Recognition of a UPF0033 domain by an antibody Fv

The site on this UPF0033 domain-containing protein poses a mixed chemical problem. Hydrophobic side chains on its strands lie beside charged loop residues and exposed backbone, with a basic and aromatic helical surface nearby. A binder must cover the nonpolar parts while compensating any polar group that it takes out of water.

Target sequence: MRGLFAFRTILCQDKAMTHIIDARGHRCPVPTLKLRRYLAEQPAGTTVVLLADDPMAQIDVPHFCNQNSYLLLSTETAAEGWRFEICRAD

Starting antibody Fv: VH: EVQLVQSGAEVKKPGSSVKVSCKASGGSFSSYGNSWVRQAPGQGLEWMGVIIAGYGVIDYAQKFQGRVTITADESTSTAYMELSSLRSEDTAVYYCARLNPGSFNDDVGYWGQGTLVTVSS VL: NFMLTQPHSVSESPGKTVTISCTRSSGSFDPDSVQWYQQRPGSAPTTVIYRGDKRPSGVPDRFSGSIDSSSNSASLTISGLKTEDEADYYCQSEDTPSVGYVFGGGTKLTVL

Predicted structure:
Amino acid sequence: MRGLFAFRTILCQDKAMTHIIDARGHRCPVPTLKLRRYLAEQPAGTTVVLLADDPMAQIDVPHFCNQNSYLLLSTETAAEGWRFEICRAD
Amino acid sequence: EVQLVQSGAEVKKPGSSVKVSCKASGGSFSSYGNSWVRQAPGQGLEWMGVIIAGYGVIDYAQKFQGRVTITADESTSTAYMELSSLRSEDTAVYYCARLNPGSFNDDVGYWGQGTLVTVSS
Amino acid sequence: NFMLTQPHSVSESPGKTVTISCTRSSGSFDPDSVQWYQQRPGSAPTTVIYRGDKRPSGVPDRFSGSIDSSSNSASLTISGLKTEDEADYYCQSEDTPSVGYVFGGGTKLTVL
Repeated sequence: MRGLFAFRTILCQDKAMTHIIDARGHRCPVPTLKLRRYLAEQPAGTTVVLLADDPMAQIDVPHFCNQNSYLLLSTETAAEGWRFEICRAD
Repeated sequence: EVQLVQSGAEVKKPGSSVKVSCKASGGSFSSYGNSWVRQAPGQGLEWMGVIIAGYGVIDYAQKFQGRVTITADESTSTAYMELSSLRSEDTAVYYCARLNPGSFNDDVGYWGQGTLVTVSS
Repeated sequence: NFMLTQPHSVSESPGKTVTISCTRSSGSFDPDSVQWYQQRPGSAPTTVIYRGDKRPSGVPDRFSGSIDSSSNSASLTISGLKTEDEADYYCQSEDTPSVGYVFGGGTKLTVL
């Protein structure tokens, strides 16, 4: 049963359709709460960009993605913070 | 400590374009968002869009999508807003502003002095 | 998209307390996503409350902000009203899920 779901092609939406969540100036867990609120209402394949500048986001965002079966597509260092790209796989 | 200084007032004809500048001093230009907000005479505040240069982010209010272009020059700490196909309804004071929260310090929203754009024939 | 609704005007006497409401039409406020701006005639807006309840340096402690989840509204409260508090007040919040921002329609405060 799990193997059939693992065969699904992960189709993450193009960046041109990507929404951006600006969580800069917020301490954890606010960045991941904003992610949860948005992605819970979105279909599989939805991609979102999260901006954060709490250093704990480098730990909390990957952990949140693992706990929810979201794909962390990239983490990029930005001016005084980070830009995360996340896809809802299922 | 952050100062936002805008270019001077402009008078434009319908159908033309206007480009307003906003020079920042103090603070990290690349880190904060450079929002543009307008206010028509006797009316409220209306958000137009933002650029967050150091994060590669540009976003526009749907109402202005296709007419507004926001850019930044990090080397001069200057943001620009260009509004095209001007109509008389675009007569307003245009503000640049830092509307997003700063980091964990006491950074607060900062506003430029405003730029009056008058659209008349 | 959502709207922020404020009363058009409020008035109160010097020394009294006034509360200006800001009601979100759909979706819940994030707990720290509301700002309040003061605008005196002919001037650019200035921030009096950010992240729901925080005051910038130089803003008197008689200015306070709060969010009420049950009514899905934010409030700006000004106690000990002074004549210099006469201004327009705007609430503003972010448009989750985007970086966009929404302003309330503004409230004219008259101090009589």

All structures and outcomes here come from prediction rather than measurement. Binder residues carry H: for the heavy chain or L: for the light chain, and unprefixed residues belong to the target. Numbering runs sequentially along each chain. Each round modifies the current lead, which is initially the starting design.

In round 1, H:G54M gives a loss in predicted affinity. H:Gly54, in CDR-H2, forms a main-chain hydrogen bond with the backbone of Ala79, whereas the variant cannot be placed reliably. Glycine may allow a close approach or loop conformation that a side chain obstructs.

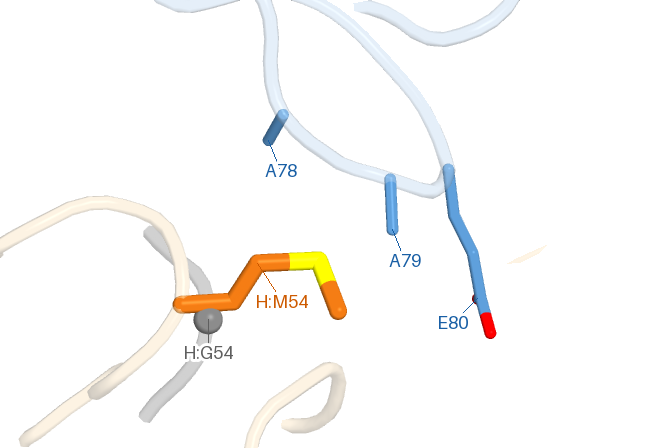
H:G54M beside Ala78, Ala79 and Glu80, with the old side chain gray, the new one orange and target residues blue. Dashes in these pictures mark polar contacts in a single prediction; the description keeps to bonds found in a majority of the models.

In round 2, the computed change in binding for H:G54T/H:S103G/L:D32N/L:Y101I is a decrease. The substitutions alter the same glycine and L:Asp32, which hydrogen-bonds to His26, along with two peripheral residues. No dependable pose emerges, and the glycine is only one possible cause.

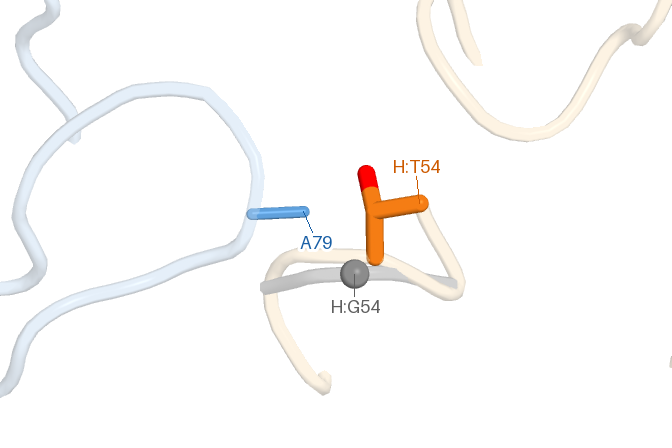
H:G54T beside Ala79.

In round 3, calculations indicate that H:S31D disfavors complex formation. H:Ser31, in CDR-H1, hydrogen-bonds to Arg24, Glu80 and the Ala79 backbone. The new contacts are uncertain, but a carboxylate next to Glu80 would plausibly be repelled.

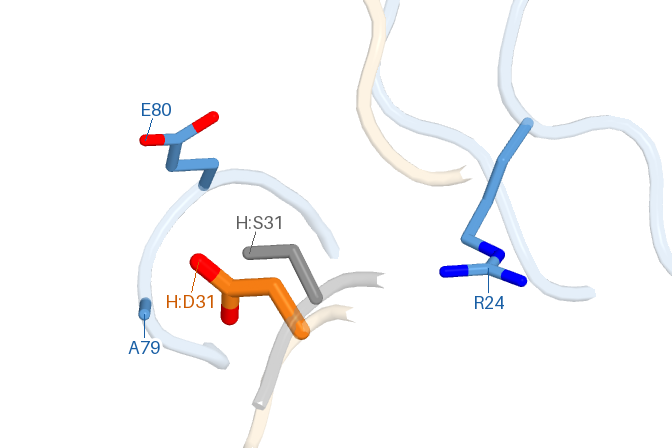
H:S31D with Arg24, Ala79 and Glu80.

In round 4, H:S31N/H:Y55W/L:S28E/L:Y101S is judged about equivalent to the current lead in predicted binding. H:Asn31 keeps the bonds to Arg24 and Glu80. H:Trp55 covers much the same patch as the tyrosine, including Arg24, Leu51 and Trp82, but exchanges hydrogen bonds to the Ala79 and Gly81 backbone for one from its own backbone to Arg83. The light-chain substitutions remove only marginal contacts, while H:Phe104 leaves Arg27, Asp53 and Asp54. The set is not retained.

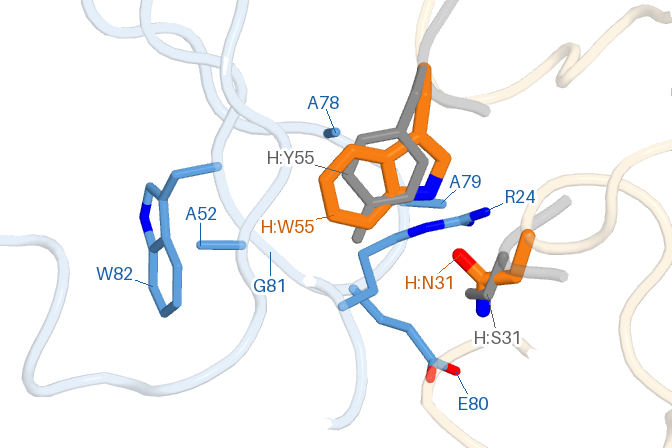
H:Y55W and H:S31N with Arg24, Ala52 and Ala78 through Trp82.

With H:Y32Q/H:P101Y/L:D32L/L:P97Y in round 5, predicted binding goes down. The original heavy-chain residues only graze the Arg24 region, while L:Asp32 bonds to His26 and L:Pro97 rests on Tyr38. Leucine cannot supply the aspartate's hydrogen bond, but without a trustworthy pose the cause remains open.

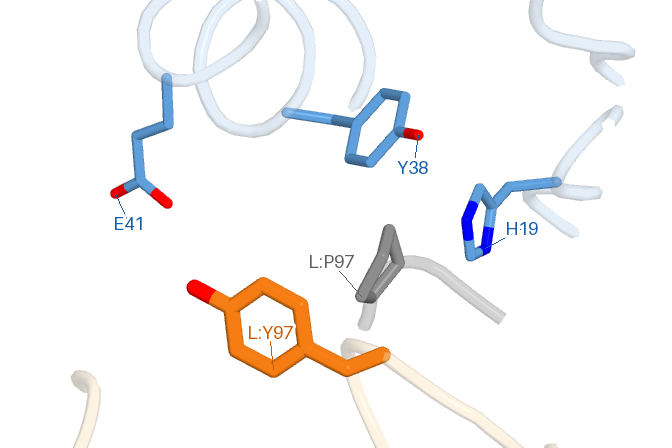
L:P97Y, laid onto the earlier design's pose, with His19, Tyr38 and Glu41.

Swapped into the current lead in round 6, L:D30Q leaves modelled binding about the same. In CDR-L1, salt bridges to Lys34 and Arg37 give way to simple packing against Arg37. These ion pairs may barely repay their desolvation cost. The aspartate stays.

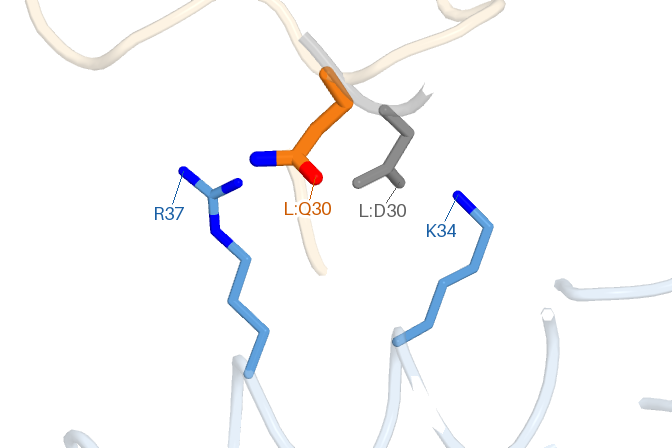
L:D30Q beside Lys34 and Arg37.

In round 7, H:S30W yields approximate parity in predicted affinity and is set aside. Tryptophan, like serine, only brushes Ala79, so its large ring appears to find little to cover. H:Tyr55 loses its Ala79 contacts without evident cost.

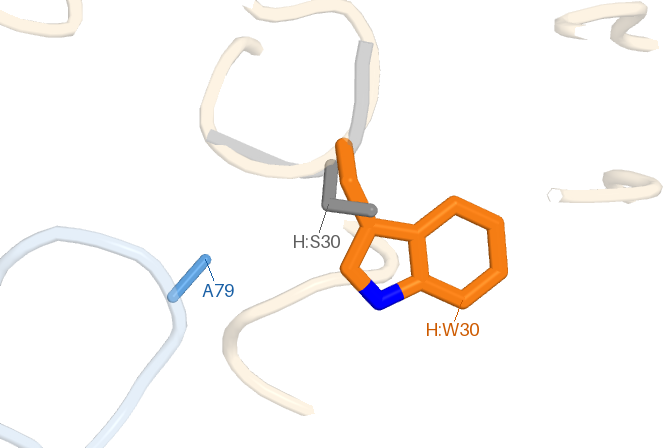
H:S30W near Ala79.

In round 8, the computed effect of H:S28Y/H:I52W/L:E94W is a large decrease in binding. H:Ile52 lies against Arg24, L:Glu94 pairs with Lys34, and H:Ser28 skims Glu80. The variant has no well-defined placement. Crowding by the aromatic rings and removal of the salt bridge could both contribute.

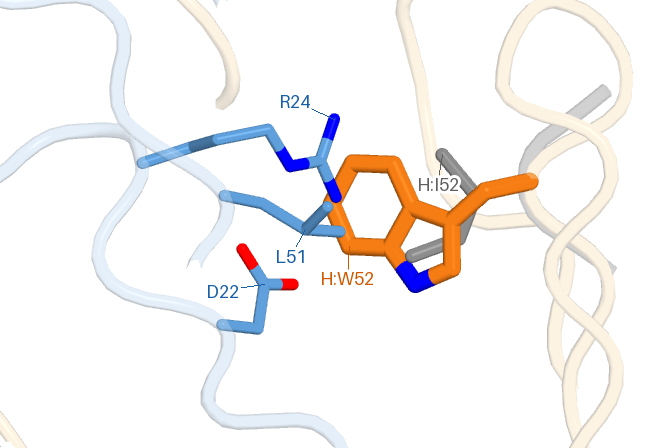
H:I52W, laid onto the earlier design's pose, with Asp22, Arg24 and Leu51.

In round 9, calculations indicate that H:N105K/L:P97F/L:Y101K favors complex formation, and all three substitutions enter the current lead. Where proline in CDR-L3 meets only Tyr38, L:Phe97 also reaches Arg37. An aromatic ring suits both a neighboring ring and arginine's flat guanidinium group. Neither lysine makes a persistent contact, and H:Phe104 withdraws from Arg27, Asp53 and Asp54. The new ring is a plausible source of the gain, though it is not tested alone.

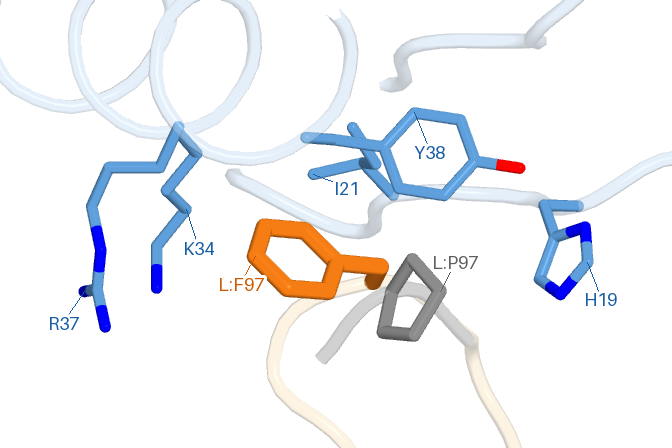
L:P97F with His19, Ile21, Lys34, Arg37 and Tyr38.

In round 10, H:G33A is judged roughly equal to the current lead in predicted binding and is not kept. Both residues sit at the fringe of Arg24. H:Asn100 gains a hydrogen bond to Asp22 as H:Ser31 loses one to Glu80, perhaps an even trade.

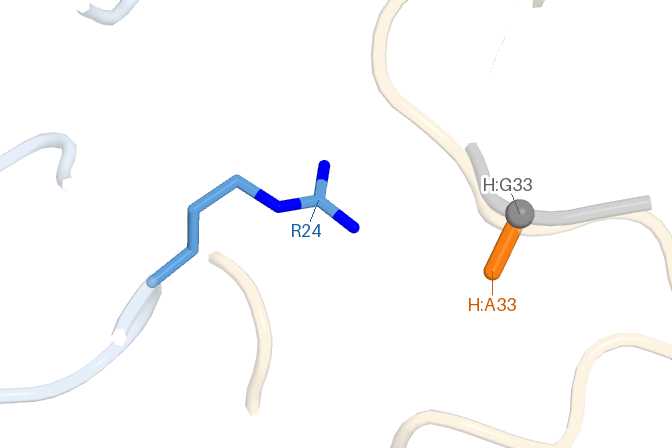
H:G33A near Arg24.

With H:Y55F/H:V57I/H:S103T/L:D32Y in round 11, predicted binding falls sharply. Phenylalanine lacks the hydroxyl through which H:Tyr55 bonds to the target backbone. The other substitutions enlarge residues already in contact: H:Val57 with Ile20 and Leu51, H:Ser103 now with Glu80, and L:Asp32 with His26. Lost bonding and crowding are both possible, but the variant's geometry is unresolved.

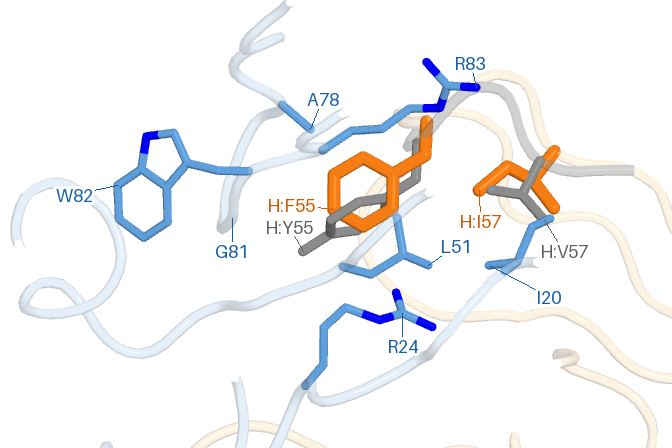
H:Y55F and H:V57I with Ile20, Arg24, Leu51, Gly81 and Trp82.

Introduced in round 12, H:F104N boosts predicted binding and is carried forward. Neither the phenylalanine, at this stage, nor the asparagine holds a stable target contact. Neighboring H:Lys105, however, gains a hydrogen bond to the Arg24 backbone, while L:Asp32 releases His26 and L:Val99 loses a backbone bond to Ile20. The benefit seems indirect, perhaps because replacing an idle hydrophobic ring lets CDR-H3 settle differently.

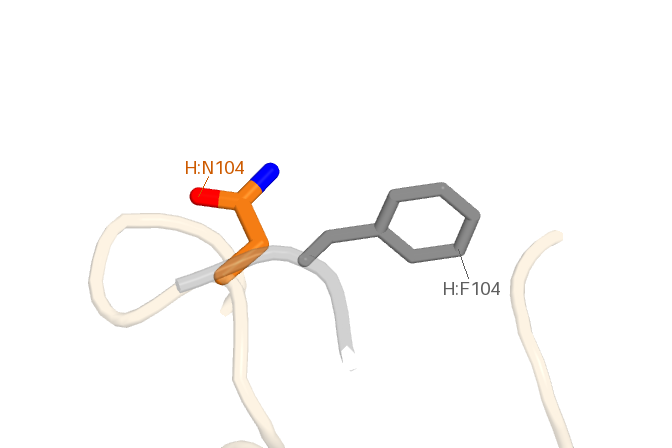
H:F104N, with no target residue close enough to be drawn.

In round 13, H:G54S/H:V57L/H:G102A/L:S98K brings a large loss in predicted affinity. In the current lead, H:Gly54 and L:Ser98 pair backbone to backbone with Ala79 and Ile20 respectively, H:Val57 covers Ile20 and Leu51, and H:Gly102 grazes Arg24. The variant finds no convincing pose. Added bulk may disturb these close approaches, consistent with the earlier replacements of H:Gly54.

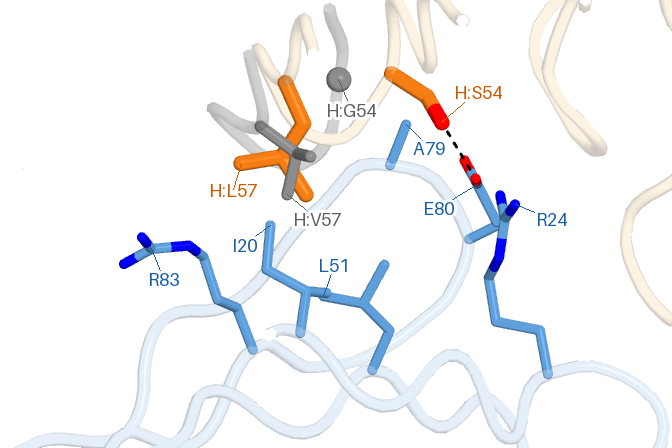
H:V57L and H:G54S with Ile20, Arg24, Leu51, Ala79, Glu80 and Arg83.

In round 14, the computed change in binding for H:Y32S/L:S33D/L:D53N/L:V99I is an increase, and all four substitutions are adopted. Only the last position engages the target steadily, before or after. Valine rests on Ile20, whereas L:Ile99 also reaches Asp22 and restores the backbone bond to Ile20. L:Ser98 gives up its own bond to Ile20, as H:Ser31 does to Glu80. A better fit along the strand is likely, although the other substitutions may help indirectly.

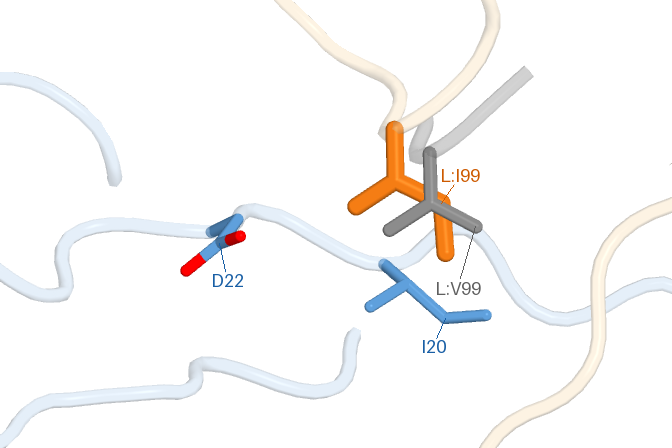
L:V99I beside Ile20 and Asp22.

In round 15, calculations indicate that H:N104Y/H:K105D/L:F97Y strongly disfavors complex formation. L:Tyr97 preserves the phenylalanine's contacts, and H:Tyr104 stays disengaged. H:Asp105, however, loses the lysine's bond to the Arg24 backbone and its packing against Gly25. This is the likeliest cause, since a carboxylate cannot donate a hydrogen bond to a carbonyl. New contacts from H:Ser31 and H:Asn100 evidently do not compensate.

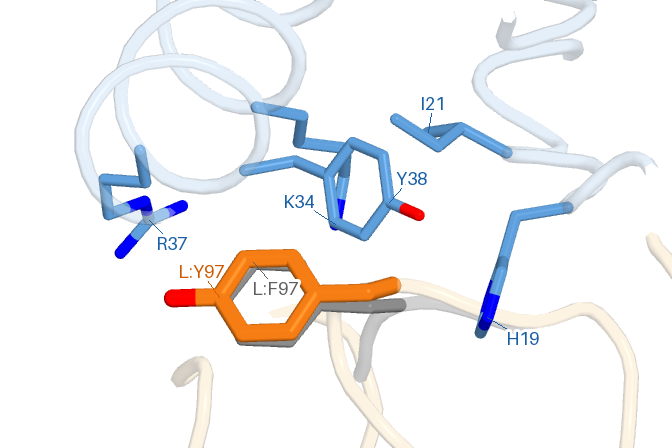
L:F97Y with His19, Ile21, Lys34, Arg37 and Tyr38.

In round 16, H:G102S/H:K105E/L:G52A/L:T96S is judged worse than the current lead in predicted binding. Glutamate likewise forfeits the contacts of H:Lys105, and H:Pro101 loses its backbone bond to Arg24. The other substituted positions touch the target faintly or not at all. Polar contacts appear elsewhere with Asp53, Glu80 and Lys34, but the hold on Arg24 seems to matter more.

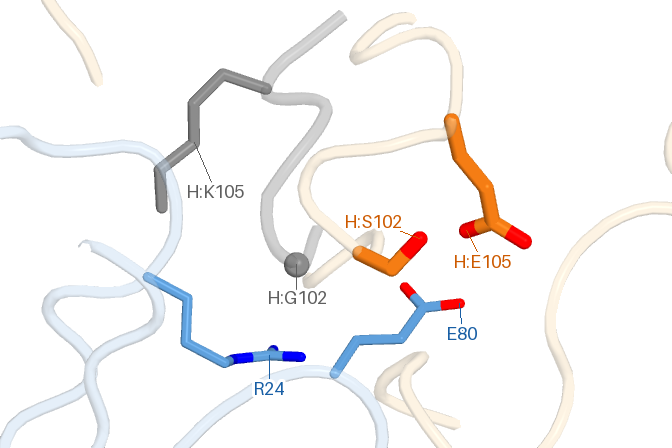
H:K105E and H:G102S with Arg24 and Glu80, the old binder laid onto the new pose.

With H:Y55I/H:I58S/H:D59V/L:S98L in round 17, predicted binding drops steeply. H:Tyr55 spans Arg24, Leu51 and the turn around Gly81, while the other three residues only skirt Ile20. Isoleucine offers neither a ring nor a hydroxyl, making it the main suspect, though no reliable complex is available to confirm this.

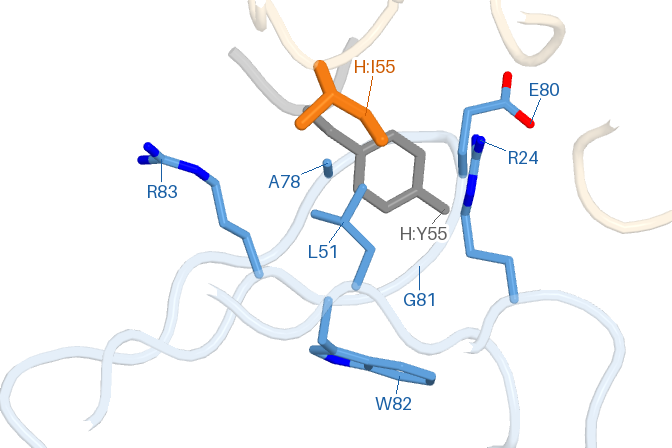
H:Y55I with Arg24, Leu51, Ala78 and Glu80 through Arg83.

Swapped into the current lead in round 18, H:L99D severely impairs modelled binding. This CDR-H3 leucine has no lasting target contact and aspartate scarcely reaches Arg24, so direct contacts explain little. Yet H:Pro101 and H:Lys105 lose their bonds to Arg24, and H:Tyr55 its packing against Ala79, despite gains at H:Ser31 and L:Asp30. A charge at the base of the loop may disturb its shape.

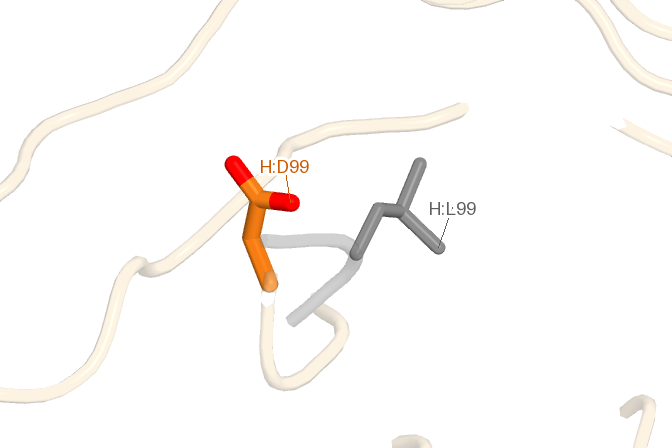
H:L99D, with no target residue near enough to be shown.

The best design is the lead from round 14, which carries H:Y32S/H:F104N/H:N105K/L:S33D/L:D53N/L:P97F/L:V99I/L:Y101K. It is predicted to bind far better than the start, and its interface is modelled with confidence.

Final sequence: VH: EVQLVQSGAEVKKPGSSVKVSCKASGGSFSSSGNSWVRQAPGQGLEWMGVIIAGYGVIDYAQKFQGRVTITADESTSTAYMELSSLRSEDTAVYYCARLNPGSNKDDVGYWGQGTLVTVSS VL: NFMLTQPHSVSESPGKTVTISCTRSSGSFDPDDVQWYQQRPGSAPTTVIYRGNKRPSGVPDRFSGSIDSSSNSASLTISGLKTEDEADYYCQSEDTFSIGKVFGGGTKLTVL

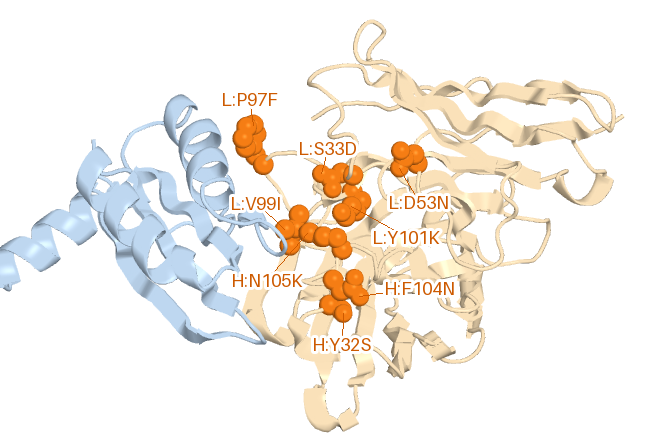
The whole final complex, with the target pale blue, the binder pale orange and side chains that differ from the start as orange spheres.

The predictions favor a binder that surrounds Arg24 and satisfies exposed target backbone. H:Ile52 and H:Tyr55 lie against that arginine, the main chains of H:Ser31 and H:Pro101 bond to it, and H:Lys105 supplies a donor to its backbone, with asparagine preferred over phenylalanine at H:104. CDR-H2 appears to need glycine at H:54 and a large aromatic residue at H:55, with compact H:Val57 over Ile20 and Leu51. On the light chain, the favored designs place an aromatic ring at L:97 against Arg37 and Tyr38, and isoleucine at L:99 along Ile20 and Asp22.

The predictions discourage acidic residues at H:31, H:99 and H:105 and added bulk at H:52, H:54 and H:57, although only H:31, H:54 and H:99 among these are tested singly. They attach little value to the salt bridges of L:Asp30 or to a larger side chain at peripheral H:30.